# Mutating a nanobody against a Boletales NAD(P)-binding domain-containing protein

Target sequence, possibly one domain of the protein: MHVLICGATGFVGKHVLLDALVDNRITKITVVARRPPSLEGSDMTHDKAVIIRKMNIIIRDDLGHWDYENDTEMVEALKDCAACIWSIGGRADDFPDPDTYERVSYTYTISAANFLCKIAQNQSHEGRHGREAQPFRFCYCSGKWADRHGKAGGGWWTWEAKTRNMKGRVEVALLSIASSAPDKFTALIFRPGGIVAGKSVKALSGITSTMAHAGLKMMPAMVIYVERVSRVLVDSSVGIRVEWQREGDGGEKKNTWESEEIMTWAVGLGV

Starting nanobody, numbered sequentially along the chain: QVQLQESGGGLVQPGGSLRLSCAASGTSRIILDMGWYRQAPGKERELVASIFFFEDTDYAESVEGRFTISRDNVKNTLYLQMNSLKPEDTAMYYCRDVYNDSWGQGTQVTVSS

Computed backbone of the complex, before any changes:
């Protein structure tokens, strides 16, 4: 299976890349980024043959303009791509200005999703994942308090309002694209809580480690290990499961996982 | 197809320096395993230096400490900084995409008084 990873230089995305490299169900990985990812500090550096066989890195200066009609190299590279794991974006406060935040978080994501929808619509039956065709899966790393109605900051919950409203806008736009091509393209939305590194928490000692561990036990919906988020994102990219179709809704599929559901999924994978 | 083009060769005196460049064209896909090779007259082509990914470098013993392989992290451009050049370094220098076994045309380096 061929998977596209966008955001591989970020905190979540680097874990996604490493988990995808070791997943035997994934035979080809394309990374599209402005800068190459790092594999530093991983065991993968000793397995050059796997990296060369699976990984393709494409550098683009501008990720806001995915051009299906004119970027023939990108179309050729992704013509057999089955899924995308998208972790580009972040907190509004991580960007120098609102226009940059809008461009990176919304414009990049929606331009890519429209491009990938066109890729999916032009794939042959034989090019779509074996005997039964599955739609292209756009796996979006959102956030726990994403607000699809754009109302964050309008009440006593003003915390992270710009981030929450942006994530919600992206979710609505992705679901709209999926609705326009329901048999060819789907969006899978994951809303992790506060993401922490499990190794960093376990490496801490004394009171700090005890407090972080206690917080994870007492409020699991608030905080989640990045290792769990990554494994769920990778597993979701591999295929749509029958149990995601909720009964009684005319065949409408589950498309959104809250942080606790992500954690339950990861625990079921042995993470 | 990917095409490799070397540049930066020339004539230099012993103890001098040169910087070779290798530009890859025909793709924006990053070439993960690249190297510099050389062939002196009457000798077999030999590895000079290689770089895997962006940081895992290896050098022939004869050039260790004098030559530095590097690459542009954004472009498919490979470099070889050659310092303290000796007459024994006189050769045709080739850039290689190791996985696809693709070679450039070469650039001549001549170290002579």
């Amino acid at each position: 299976m061929h998977v596209l990873i966008c955001g591989a230089t970020g905190f979540v995305g680097k874990h996604v890349l490493l988990d995808a490299l070791v997943d035997n169900r994934i035979t080809k990985i394309t990374v599209v980024a402005r800068r190459p990812p790092s594999l530093e500090g991983s065991d993968m550096t000793h397995d050059k043959a796997v990296i060369i066989r699976k990984m393709n890195i494409i550098i683009r200066d501008d990720l806001g303009h995915w051009d299906y009609e004119n970027d023939t190299e990108m179309v050729e590279a992704l013509k057999d791509c089955a899924a995308c794991i998208w972790s580009i974006g972040g907190r509004a406060d991580d960007f120098p200005d609102p226009d940059t935040y809008e461009r990176v978080s919304y414009t990049y994501t929606i331009s890519a999703a429209n491009f990938l929808c066109k890729i999916a619509q032009n794939q042959s039956h034989e090019g779509r994942h074996g005997r039964e065709a599955q739609p292209f899966r756009f796996c979006y790393c959102s956030g726990k308090w994403a607000d699809r109605h754009g109302k964050a900051g309008g009440g006593w919950w003003t915390w992270e309002a710009k981030t929450r409203n942006m994530k919600g806008r992206v979710e609505v736009a992705l679901l709209s694209i999926a609705s326009s091509a329901p048999d060819k393209f789907t969006a899978l939305i994951f809303r992790p809580g506060g993401i922490v590194a499990g190794k960093s928490v376990k490496a801490l000692s004394g009171i700090t480690s005890t407090m972080a561990h206690a917080g994870l036990k007492m409020m699991p919906a608030m905080v989640i290990y990045v290792e769990r988020v990554s494994r769920v994102l990778v597993d979701s990219s591999v295929g749509i499961r029958v149990e995601w179709q909720r009964e009684g809704d005319g065949g409408e599929k589950k498309n959104t996982w809250e942080s606790e559901e992500i954690m339950t999924w990861a625990v079921g994978l042995g993470v | 197809q990917v095409q490799l083009q070397e540049s930066g060769g020339g004539l230099v005196q012993p103890g001098g320096s040169l910087r070779l460049s290798c530009a890859a064209s025909g793709t924006s896909r990053i070439i993960l395993d690249m190297g510099w090779y050389r062939q002196a007259p009457g000798k077999e082509r030999e590895l000079v230096a290689s770089i895997f990914f962006f940081e895992d470098t290896d050098y022939a013993e004869s050039v260790e400490g004098r030559f530095t392989i590097s690459r542009d992290n954004v472009k498919n451009t490979l470099y070889l900084q050659m310092n303290s050049l000796k007459p024994e370094d006189t050769a045709m220098y080739y850039c290689r995409d190791v996985y696809n076994d693709s070679w450039g045309q070469g650039t001549q380096v001549t170290v002579s008084s």

All structures and binding outcomes here are predictions from modeled interfaces, not measurements.

## Design 1: isoleucine 30 to valine, phenylalanine 54 to leucine, aspartate 56 to glutamate

This variant is predicted to bind about as strongly as the starting nanobody, which remains the reference.

In CDR1, Val30 does what isoleucine did: it forms a backbone hydrogen bond with target Ile57 and rests against that residue and Ile59. In CDR2, Leu54 loses the ring's contacts with target Pro36 and Ile57, and Glu56 only grazes target Lys48, where aspartate made a salt bridge. A new backbone hydrogen bond between binder Ser28 and target Ile59 may offset these losses.

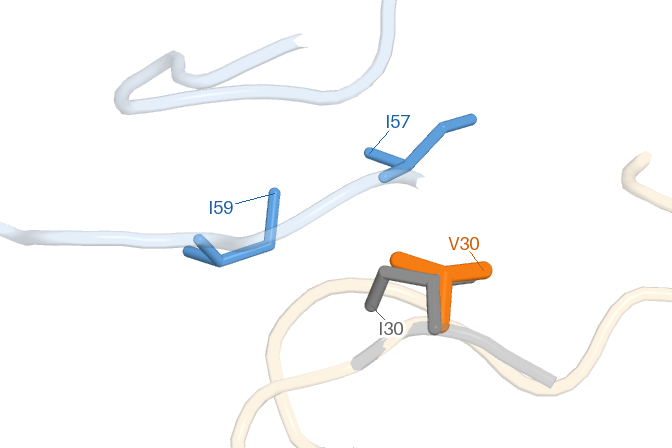
Isoleucine 30 to valine beside target Ile57 and Ile59, with the old side chain gray, the new one orange and target residues blue. The close-ups each come from a single predicted structure, whose polar contacts are dashed; the text counts only contacts that most of the models share.

## Design 2: glycine 26 to aspartate, arginine 29 to isoleucine, phenylalanine 54 to tyrosine

Carrying these mutations, the nanobody is predicted to be a far weaker binder than the reference, which stands.

No reliable bound structure emerges, so only the old contacts offer clues. Gly26 has no lasting contact, but Arg29 hydrogen-bonds to target Asn56, which an isoleucine side chain cannot do. Tyr54 also brings a hydroxyl toward the nonpolar target residues Pro36 and Ile57.

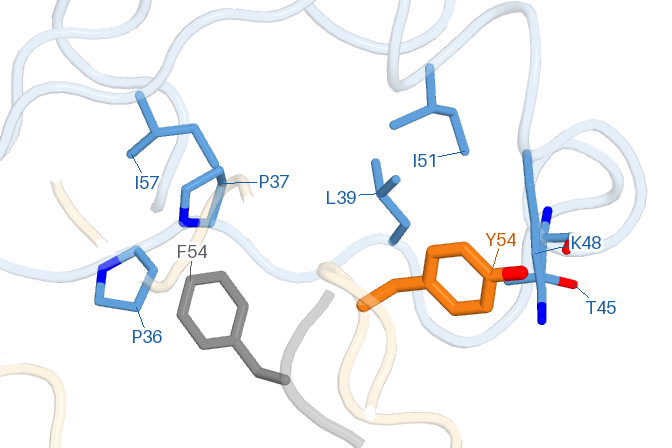
Phenylalanine 54 to tyrosine, laid onto the earlier design's pose, near target Pro36, Leu39, Ile51 and Ile57.

## Design 3: aspartate 33 to leucine, glutamate 55 to glycine

Predicted binding by this variant surpasses that of the reference, and it becomes the new reference.

Asp33 in CDR1 scarcely reaches Ile52 on a target helix, whereas leucine settles against it. In CDR2, glycine removes a negative charge close to target Glu40. Better hydrophobic matching and less repulsion may both contribute. Nearby, binder Leu32 gains target Met55, Ser28 bonds to the backbone of target Ile59, and Phe53 exchanges target Pro37, Leu39 and Met55 for Pro36.

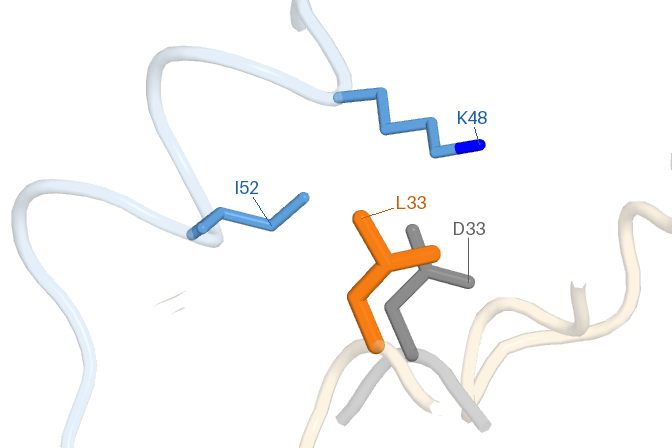
Aspartate 33 to leucine beside target Lys48 and Ile52.

## Design 4: serine 28 to lysine, isoleucine 30 to serine, phenylalanine 52 to tryptophan

This variant is expected to bind about as strongly as the reference, so the mutations are not kept.

Ser28 hydrogen-bonds to target Ile59, Arg60 and Glu73, while lysine retains only a backbone bond to Glu73. Ser30 loses target Ile59 but keeps the backbone pairing with Ile57 and adds a hydrogen bond there. In CDR2, Trp52 covers target Lys48, Ile51 and Ile52 just as phenylalanine does. Binder Phe53 gains contacts while Leu32 and Leu33 lose some, so the changes appear to balance.

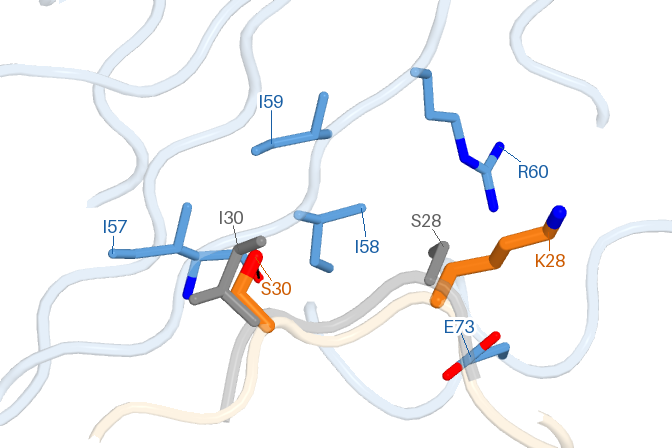
Serine 28 to lysine and isoleucine 30 to serine along target residues Ile57 to Arg60 and Glu73.

## Design 5: arginine 29 to leucine, isoleucine 30 to lysine, phenylalanine 53 to leucine

With these mutations, the nanobody is probably a much weaker binder than the reference, which is retained.

The complex cannot be modeled with confidence. Lys30 would put a charge against target Ile57 and Ile59, a plausible penalty. However, the design also removes the arginine beside target Asn56 and the CDR2 ring on target Pro36, so the cause is unresolved.

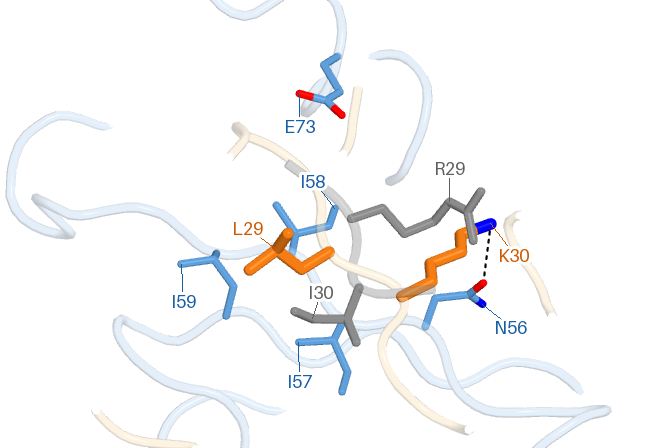
Isoleucine 30 to lysine and arginine 29 to leucine near target residues Asn56 to Ile59.

## Design 6: serine 28 to glutamate, isoleucine 30 to leucine

Predicted binding by this variant trails far behind that of the reference, and both mutations are dropped.

No dependable pose is found. Glu28 might be repelled by target Glu73, a problem that the lysine in design 4 would not face. Leucine, which branches farther from the backbone than isoleucine, may also fit poorly against target Ile57 and Ile59.

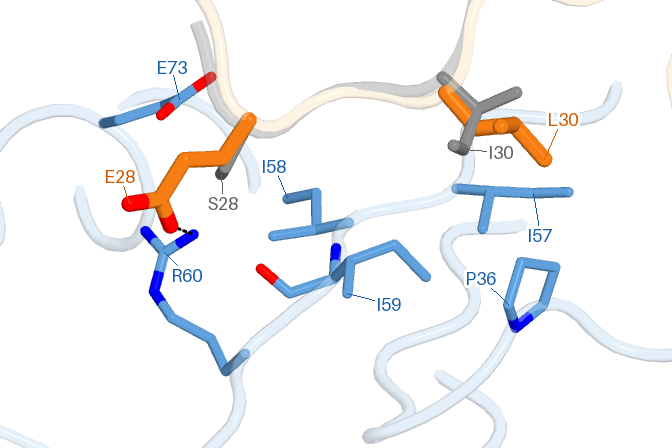
Serine 28 to glutamate and isoleucine 30 to leucine near target Ile57, Ile59, Arg60 and Glu73.

## Design 7: isoleucine 30 to valine, phenylalanine 54 to leucine, tyrosine 99 to glutamate, asparagine 100 to arginine

This variant is predicted to bind more strongly than the reference and takes its place.

Val30 again preserves the strand contacts. Leu54 keeps target Leu39 but gives up Ile51, Met55 and Ile57. Its neighbor Phe53 picks up the last two, while binder Leu32 shifts from target Met55 to Ile57. In CDR3, Glu99 touches target Ile52 as tyrosine did, and position 100 still has no stable partner. The contacts do not clearly explain the gain, and the first two mutations brought no net benefit in design 1's combination.

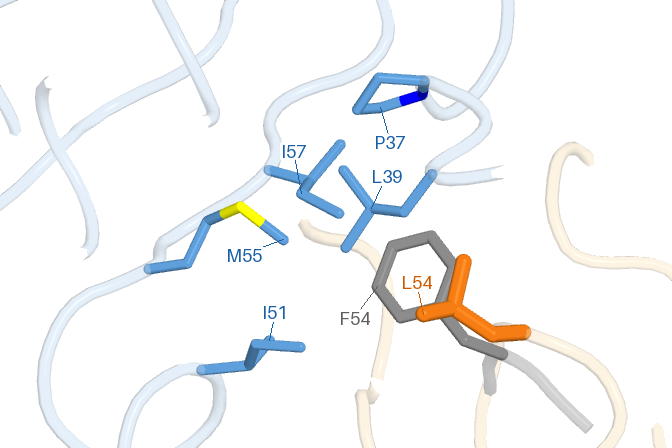
Phenylalanine 54 to leucine among target Pro37, Leu39, Ile51, Met55 and Ile57.

## Design 8: phenylalanine 53 to isoleucine, glutamate 99 to methionine

Carrying this pair, the nanobody is expected to be a far weaker binder than the reference, which is unchanged.

The model gives no trustworthy pose. Phe53 spans target Pro36, Ile51, Met55 and Ile57, and isoleucine, though hydrophobic, may be too small to cover them. An effect of Met99, at a position that touches target Ile52, cannot be excluded.

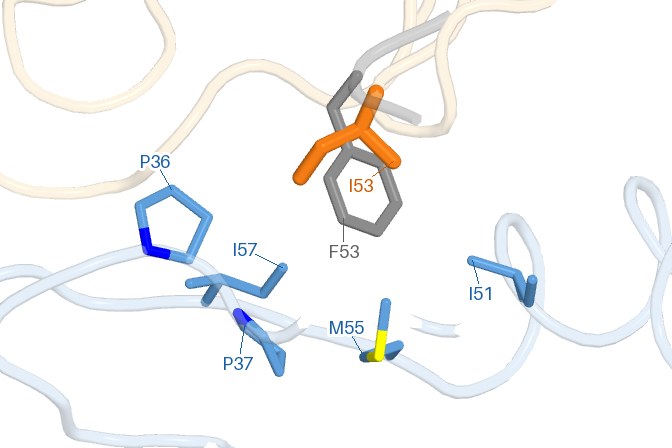
Phenylalanine 53 to isoleucine near target Pro36, Ile51, Met55 and Ile57.

## Design 9: serine 28 to threonine, threonine 57 to isoleucine, valine 98 to glutamate

Computed binding by this variant exceeds that of the reference, so all three mutations carry forward in a new reference.

Thr28 keeps serine's hydrogen bonds to target Ile59, Arg60 and Glu73. It also packs against Arg60, presumably helped by its extra methyl group. Binder positions 57 in CDR2 and 98 in CDR3 make no persistent contact before or after. Threonine is thus the likeliest source of the gain, although it is not tested alone.

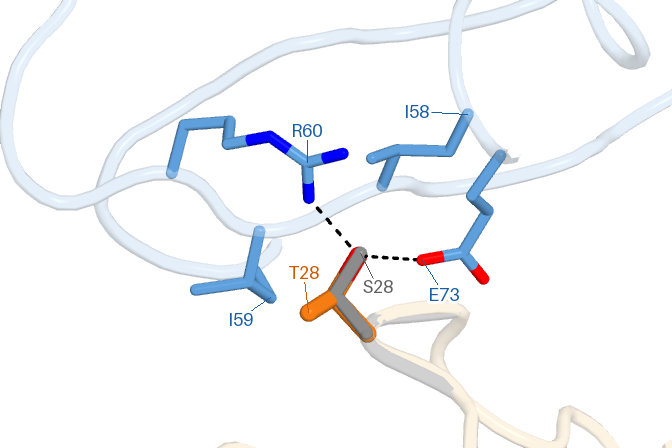
Serine 28 to threonine beside target Ile59, Arg60 and Glu73.

## Design 10: phenylalanine 53 to tryptophan, glutamate 99 to aspartate, arginine 100 to threonine, aspartate 101 to glycine

This variant is predicted to bind less strongly than the reference and is set aside.

Trp53 keeps target Pro36, Met55 and Ile57 and adds Pro37 and Leu39. In CDR3, positions 99 and 100 lose their faint contacts with target Ile52 and Asn56, and position 101 stays unengaged. These changes do not readily explain the decline, but they show that touching more residues need not improve a design.

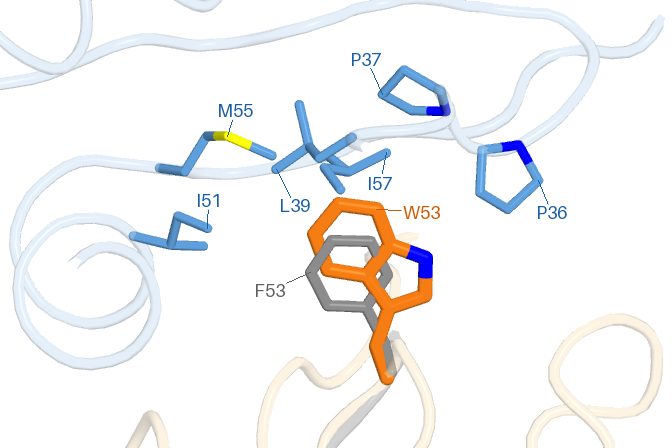
Phenylalanine 53 to tryptophan among target Pro36, Pro37, Leu39, Met55 and Ile57.

## Design 11: leucine 33 to tyrosine, phenylalanine 52 to glutamine, aspartate 56 to glutamate

With these mutations, the nanobody is probably a far weaker binder, and the reference holds.

Its placement on the target is uncertain. All three positions face the target helix bearing Lys48, Ile51 and Ile52. Gln52 replaces the ring covering those residues with a polar amide, and Tyr33 may crowd Ile52. Glu56 is a less likely cause, since design 1 tolerates it.

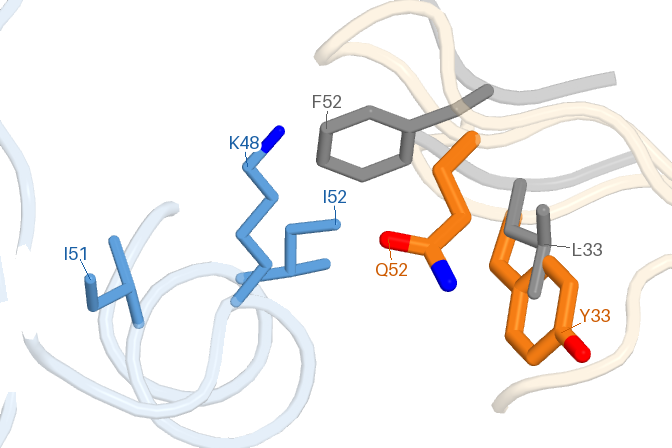
Phenylalanine 52 to glutamine and leucine 33 to tyrosine beside target Lys48, Ile51 and Ile52.

## Design 12: arginine 29 to tyrosine, leucine 32 to threonine, leucine 33 to phenylalanine, phenylalanine 52 to asparagine

Predicted binding by this variant falls far short of that of the reference, and nothing is carried forward.

No convincing complex is obtained. In CDR1, Leu32 lies against target Ile51, Met55 and Ile57, which the shorter, polar threonine may cover poorly. Asn52 removes the ring from the target helix, and bulky rings replace the side chains touching target Asn56 and Ile52. Any of these could contribute.

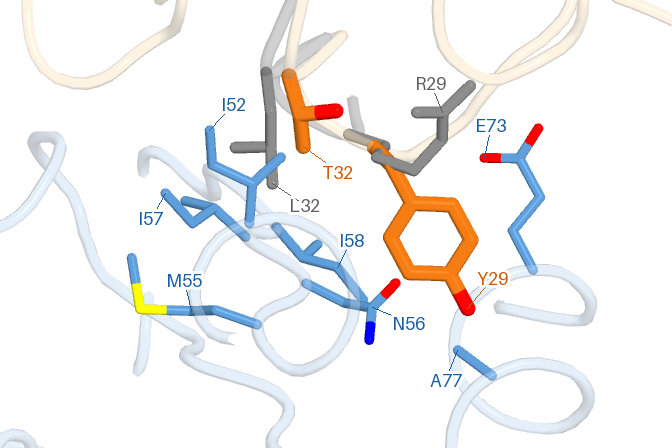
Arginine 29 to tyrosine and leucine 32 to threonine near target Ile52, Met55, Asn56 and Ile57.

## Design 13: threonine 28 to serine, leucine 32 to valine, phenylalanine 53 to isoleucine

This variant is expected to bind far less strongly than the reference, which stays in place.

It has no well-defined pose. Serine serves at position 28 in earlier references, so suspicion falls on Val32 and Ile53. Both shrink side chains that share target Met55 and Ile57, and Ile53 also appears in design 8.

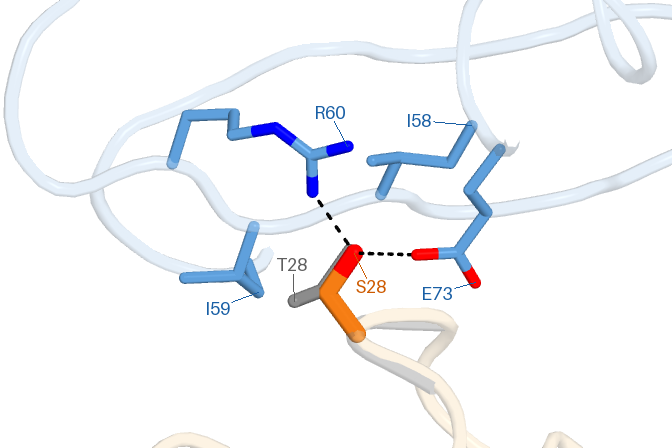
Threonine 28 to serine near target Ile59, Arg60 and Glu73.

## Design 14: threonine 28 to tyrosine, phenylalanine 52 to aspartate, aspartate 56 to tryptophan

Carrying these mutations, the nanobody is predicted to be a much weaker binder than the reference and does not replace it.

The bound arrangement is again unresolved. Tyrosine probably cannot reproduce threonine's compact hydrogen bonding with target Arg60 and Glu73. Asp52 would place a charge against target Ile51 and Ile52, and Trp56 cannot form the salt bridge to target Lys48.

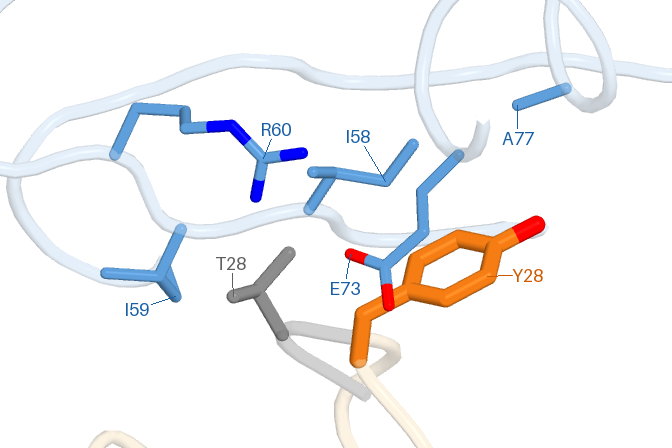
Threonine 28 to tyrosine near target Ile59, Arg60 and Glu73.

## What the target wants from a binder

The best design is design 9, which accumulates the mutations of designs 3, 7 and 9: QVQLQESGGGLVQPGGSLRLSCAASGTTRVILLMGWYRQAPGKERELVASIFFLGDIDYAESVEGRFTISRDNVKNTLYLQMNSLKPEDTAMYYCRDEERDSWGQGTQVTVSS

It is predicted to bind far better than the starting nanobody, with moderate confidence in the modeled interface.

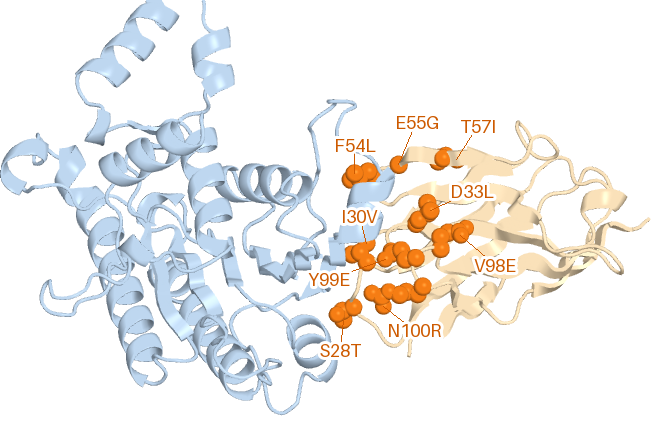
The final complex, with the target pale blue, the binder pale orange and the side chains that differ from the start shown as orange spheres.

Because the mutations come in groups, preferences at single positions are inferences.

Along the target strand from Met55 to Arg60, the predictions favor backbone pairing through binder positions 28 and 30. Position 28 suits a small hydroxyl side chain, especially threonine, which reaches target Arg60 and, together with binder Thr27, bonds to Glu73. Position 30 suits valine or isoleucine and tolerates serine. Arg29, against target Asn56, seems worth keeping, as every design replacing it fares much worse.

On the target's hydrophobic surface, the predictions favor Leu32 and Phe53 over Met55 and Ile57, Phe52 and Leu33 over the helix at Ile51 and Ile52, and Leu54 against Leu39. Binder Asp56 supplies a salt bridge to target Lys48, while CDR3 makes little direct contact.

The predictions argue against polar replacements for Phe52, smaller side chains at positions 32 and 53, rings at 33, lysine or leucine at 30, and acidic side chains facing target Glu40 or Glu73.